# Reshaping a minibinder against a YebF family protein

The starting design is a 71-residue minibinder that lays a helix and a strand against a YebF family protein from Enterobacterales. All structures and outcomes here are computed, and none has been confirmed by experiment.

Target sequence: MIKIALTVFIMLMAFNSYASLPASSLACKDEAFKDAKKLLSFYRDNDDRIEIDDSIQPLARIKNPANKNQSFDVLEVWGTIYKGKYRMRLIYSTDSDCLLMGEEILEYANL

Starting binder: QFELTPRERRILDHIRALRAERERRGGPPPPVWLRIIRSDGGRPFELPPGATSDADVRAAFEEHRRLREAQ

A model of the two together, with the target as the first chain:
């Protein structure tokens, strides 16, 4: 349990290697828009008021912790439902034609 | 064997769709398969890399319930 958390933390804290990685490309931006809508729809039980911001932000690429020779694009997409704000980060293998390698959703509480 | 909550069922269905696409296309192991974080301080749900079966997902649900009960 602690090792799993340390593994994720160490990957994030490897910023000297991470700082040398370029920003993600926008090659998978169309996939990110669609995948963010799917992710938020799943998270908010198919609420029909979902709005996905089309300003997709490339973040720095990340390495695969299990294989240092692989790296992935990370695209950040925002969505809203009413007062709720949601930050989604979607991880893609551009070498595998934008295969979704992982996803993260953070719900920001608003009044 | 306990029933999944409606939310856990939706998460399982979502993971099944991701797993099916990954199996169809083949690809390297992901760094994080799914992470759900709440800004209100609620305990995050994480499905680690390599979670490839319904048993793995069920184990993640049980671990998450266990950690919530300990809190």

The binder's strand, L34 to I37, pairs through backbone hydrogen bonds with target E103 to E107. Its first helix rests on target L39, F42 and Y43 and reaches target S96 and D97 through R25. A proline-rich loop between helix and strand covers a hydrophobic patch that includes target I62, F72, I91 and M101.

Each variant is built on the running best. Residues belong to the binder unless marked as the target's.

## R38E

Of the starting design and the R38E variant, the better predicted binder is the variant, which becomes the running best. Just past the strand, arginine forms a salt bridge with target E107, whereas glutamate only grazes target Y43 and E107. S39 also loses hydrogen bonds, so the contacts do not explain the gain.

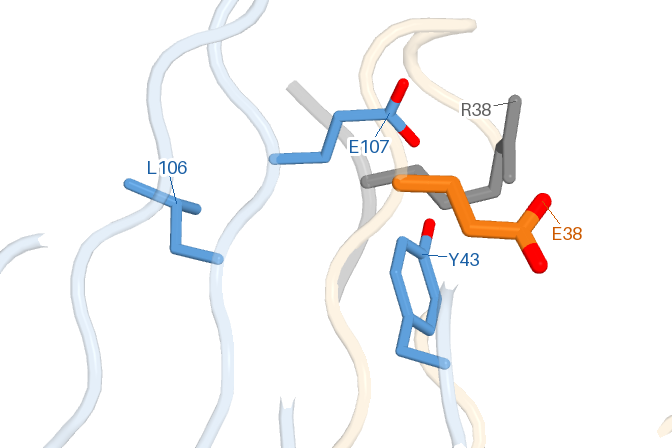
R38E, with the old side chain in gray, the new one in orange, and target Y43, L106 and E107 in blue. Only one of the repeated predictions is pictured each time, with dashes for its possible hydrogen bonds; the text goes by what most predictions agree on, which may be fewer bonds.

## R7T

The binding outlook for R7T is predicted to be negative. In the first helix, R7 lies against target Y43, while threonine finds no steady partner. The shorter side chain probably cannot reach the ring.

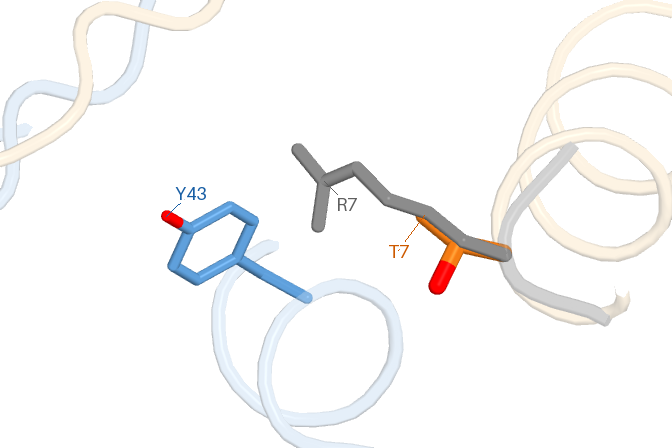
R7T beside target Y43.

## W33M

What W33M does, basically, is leave predicted binding about as it was, so W33 stays. This loop tryptophan touches target I62, P65, F72, I91 and G102, while methionine keeps only a backbone hydrogen bond to target E103. New contacts may compensate: R10 forms a salt bridge with target D45, and P28 meets target M101.

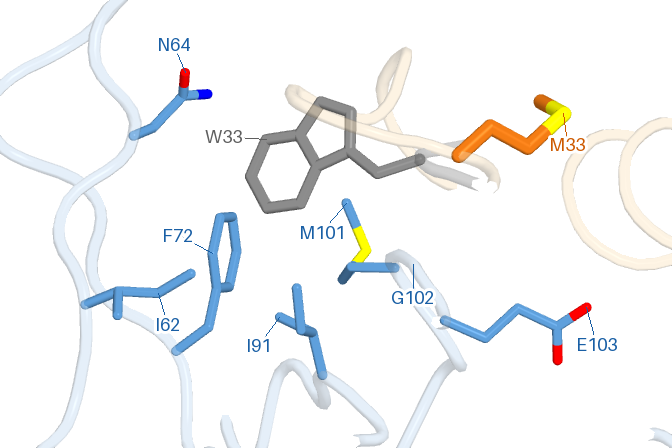
W33M among target I62, F72, I91, M101 and E103.

## R7K, I37R, E38V and S39A

Taken together, these swaps appear to disfavor modelled binding. K7 loses target Y43, V38 merely brushes it, and A39 hardly reaches target E107. In the strand, R37 gives up contact with target E104 and the backbone bond to target E107. The strand pairing may be fraying, though no single swap can be blamed.

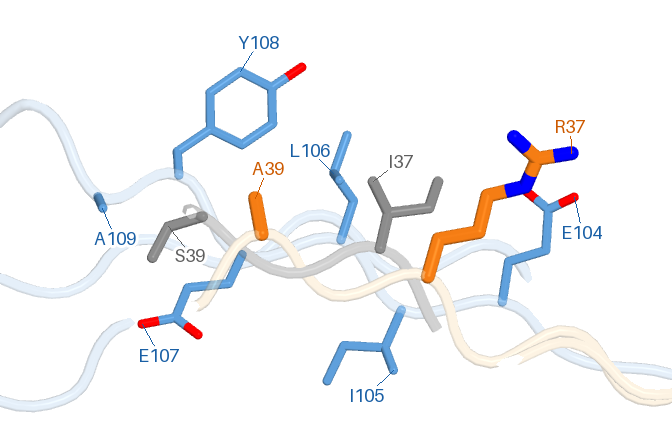
I37R and S39A along target E104 to A109.

## R7I, I37T, E38R and V57I

Relative to the running best, this set weakens the predicted association. I7 still meets target Y43, R38 regains its salt bridge with target E107, and position 57, in the second helix, stays off the interface. T37 keeps its backbone bonds but loses target E104. Undoing the favorable R38E swap plausibly contributes.

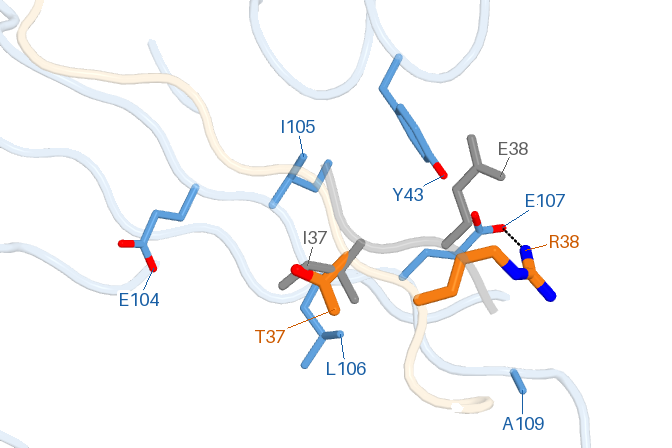
I37T and E38R near target Y43, E104, L106 and E107.

## E38M

As I read the prediction, E38M is a loss for binding. Methionine lacks even glutamate's faint contacts with target Y43 and E107, and neighboring I37 loses its backbone bond to target E107. This suggests that glutamate offers something beyond the removal of arginine's positive charge.

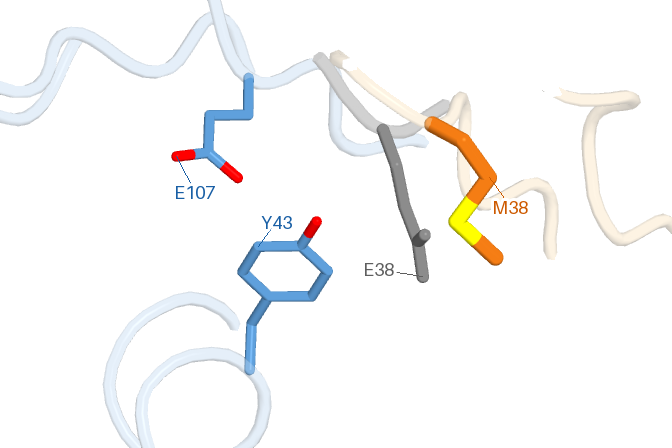
E38M near target Y43 and E107.

## F2I, R22L, W33M and S39A

Between the running best and this variant, the far better predicted binder is the variant, and all four swaps are carried forward. In the helix, R22 touches target L99, while leucine also reaches target M101, a plausible fit between nonpolar side chains.

Position 2 has no steady contact before or after, and A39 keeps serine's contacts with target E107 and A109. M33 sheds tryptophan's broad packing, as P28 settles against target Q70 and M101 and R10 pairs with target D45. This variant alone cannot apportion the credit.

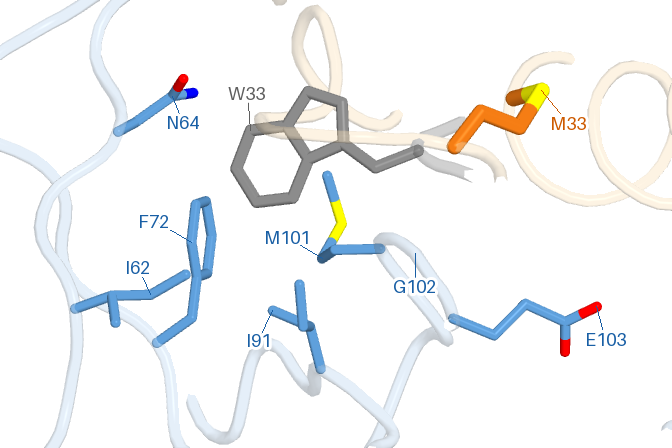
W33M with target I62, F72, I91, M101 and E103.

## P30T

The computed outlook for P30T is roughly neutral, and proline stays. Threonine loses the loop's contact with target M101 at this position, but V32 picks up target M101 and F72. The loop seems able to trade one foothold for another.

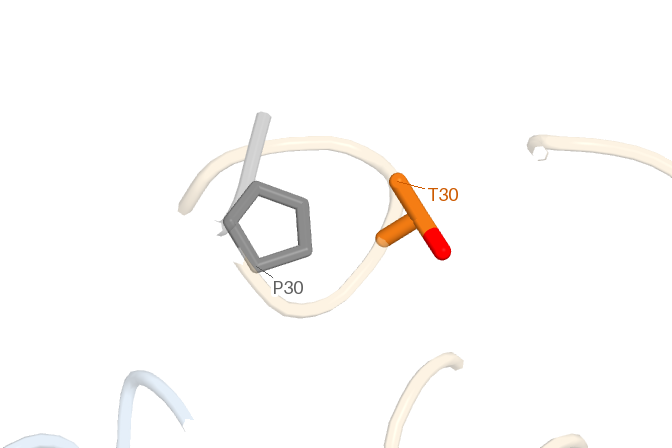
P30T, with the old binder laid onto the new pose and no target residue close enough to draw.

## H14F

What H14F does is sharply reduce predicted binding. The helix histidine touches target F42 and hydrogen-bonds to target E103. Phenylalanine cannot make that bond and nestles among target L39, F42, Y43 and I105. The binder shifts, and I11, L18 and L22 lose their respective contacts with target F42, E103 and L99. Extra local packing apparently comes at the expense of the helix's placement.

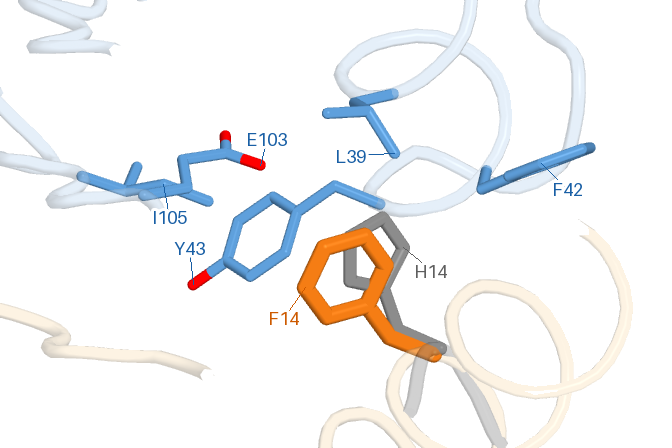
H14F among target L39, F42, Y43, E103 and I105, with the old binder laid onto the new pose.

## G27F, P30V, P31G and I37T

As a group, these swaps appear to disfavor computed binding. F27 gains target S96 and L99, but V30 and G31 only skim target M101, and P31's contacts with target I62, F72 and I91 disappear. T37 again loses target E104. Removing the prolines may loosen the loop, although their effect is not isolated.

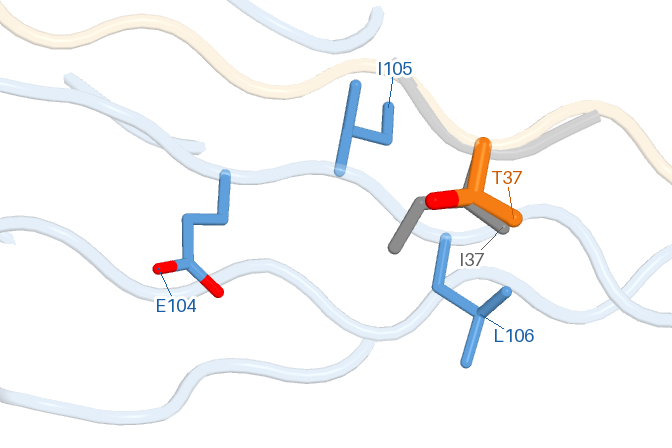
I37T beside target E104, I105 and L106.

## H14Y, R25A, P31V and V32L

Compared with the running best, this combination weakens the modelled association. Y14 keeps the hydrogen bond to target E103, and L32 gains a backbone bond to target M101. However, A25 loses target S96, D97 and L99, and V31 largely leaves the hydrophobic patch. Those losses may outweigh the gains.

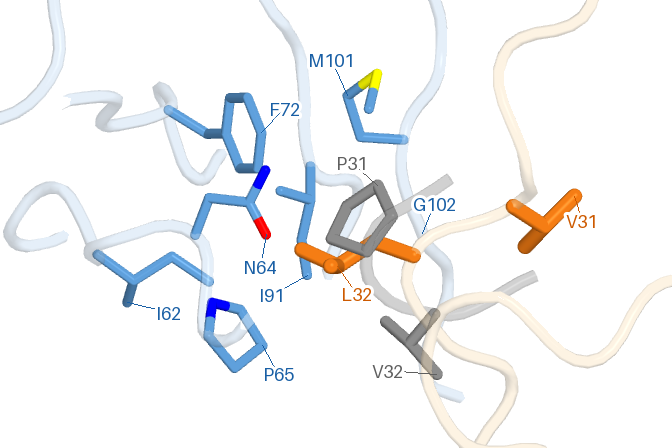
P31V and V32L near target I62, F72, I91 and M101, with the old binder laid onto the new pose.

## R10K, L22D, P28V and R35M

The way I see it, this set is a large predicted loss. K10 and M35 still touch target D45 and E104, respectively, but without salt bridges, and V28 loses target Q70 and M101. D22 puts a charge where leucine lay on nonpolar target L99 and M101, a plausible mismatch among several changes.

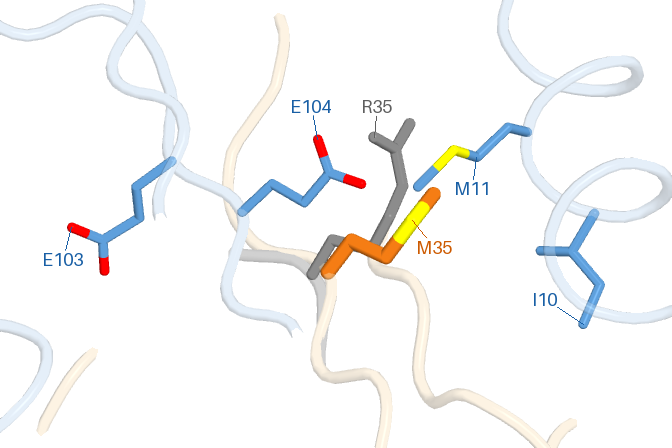
R35M near target E103 and E104, with the old binder laid onto the new pose.

## M33W

Of the running best and the M33W variant, the running best is by far the better predicted binder. Tryptophan recovers target I62, P65, F72 and I91 and a backbone bond to target M101, so the contacts do not explain the drop. The choice between these residues was neutral earlier, which suggests that methionine's value depends on one or more of F2I, R22L and S39A.

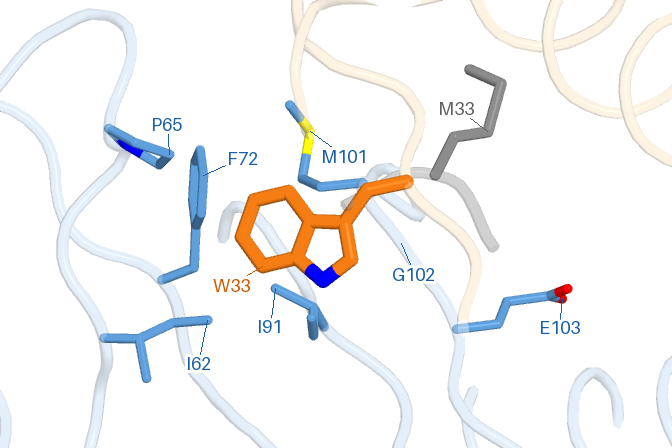
M33W among target I62, P65, F72, I91 and M101.

## R35A

The predicted outlook for R35A is about neutral, and arginine stays. Alanine loses the salt bridge to target E104 but still touches that residue and keeps the backbone bonds to target E103 and I105. This strand position probably contributes mainly through its backbone.

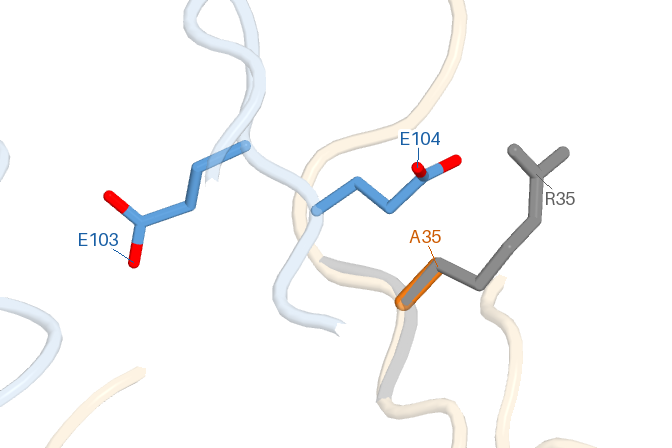
R35A beside target E103 and E104.

## L34V

In essence, L34V reduces predicted binding. At the start of the strand, leucine rests against target E103, which valine scarcely reaches. Although valine generally suits strands, side-chain length seems to matter more here.

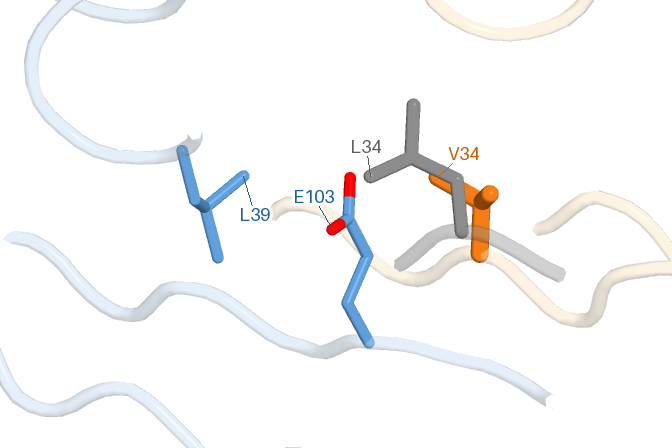
L34V near target L39 and E103.

## I11K, H14N, R25H and I37L

Taken together, these swaps appear to strongly disfavor modelled binding. They replace helix residues that hold target F42, E103, S96 and D97, along with a strand residue lying on target E104 and L106. The variant cannot be placed reliably on the target, so its new contacts are unknown.

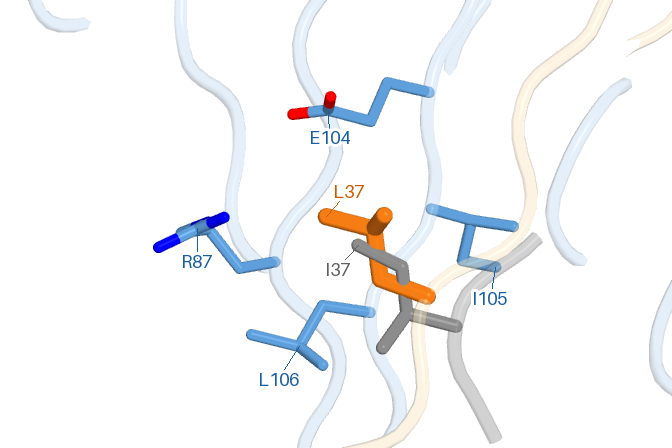
I37L with target R87, E104, I105 and L106.

## R25F

Relative to the running best, R25F greatly weakens the predicted association. Phenylalanine keeps the contact with target L99 but cannot donate arginine's hydrogen bonds to the backbone of target S96 and D97. P29 also loses its backbone bond to target N64. Arginine probably pins this end of the helix.

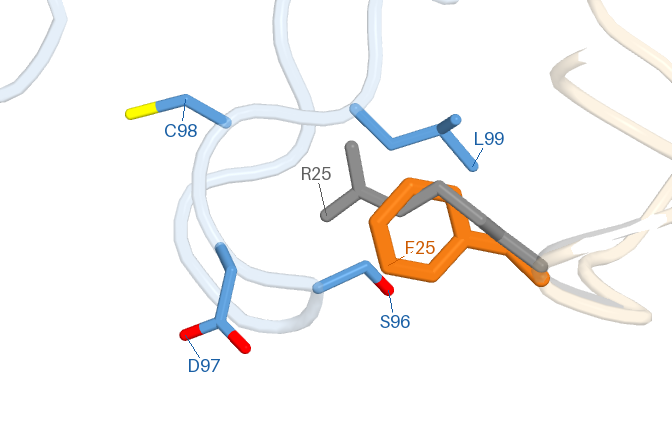
R25F beside target S96, D97, C98 and L99.

## P30Y

On my reading, P30Y is a loss for predicted binding. Tyrosine gives up target M101 and finds no steady replacement, while P28 and P29 lose target Q70 and N64. Threonine's tolerated swap came with new V32 contacts, and their absence here may explain the difference.

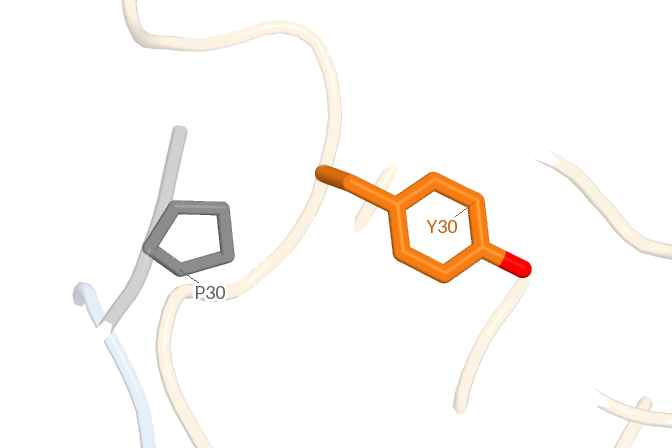
P30Y, with the old binder laid onto the new pose and no target residue close enough to draw.

## The final design and what the target wants

The overall best carries F2I, R22L, W33M, R38E and S39A. It is predicted to bind far better than the starting design, with a confidently modelled interface.

Final binder: QIELTPRERRILDHIRALRAELERRGGPPPPVMLRIIEADGGRPFELPPGATSDADVRAAFEEHRRLREAQ

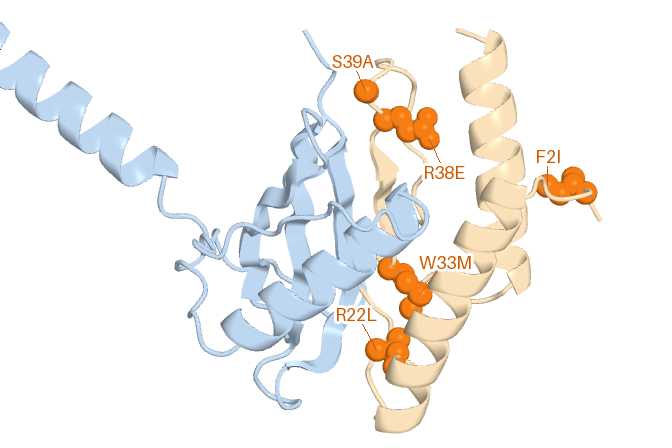
The final complex, with the target in pale blue, the binder in pale orange, and side chains that differ from the start as orange spheres.

The predictions favor a strand paired with target E103 to E107, with leucine's reach at position 34 and probably isoleucine at 37, though the latter was only changed in combinations. The salt bridge from position 35 looks dispensable. At 38, they prefer glutamate to arginine or methionine.

Along the helix, they favor hydrogen-bonding side chains at two anchors: H14 for target E103, and R25 for the backbone of target S96 and D97. Phenylalanine is costly at either. Nonpolar I11 and L22 appear to suit target F42 and target L99 and M101, respectively, and arginine does better than threonine at 7.

In the loop, the favored design has P31 over the hydrophobic patch and methionine at 33. The predictions argue against tyrosine at 30 and, with the other final swaps in place, against tryptophan at 33, even though it touches more of the target.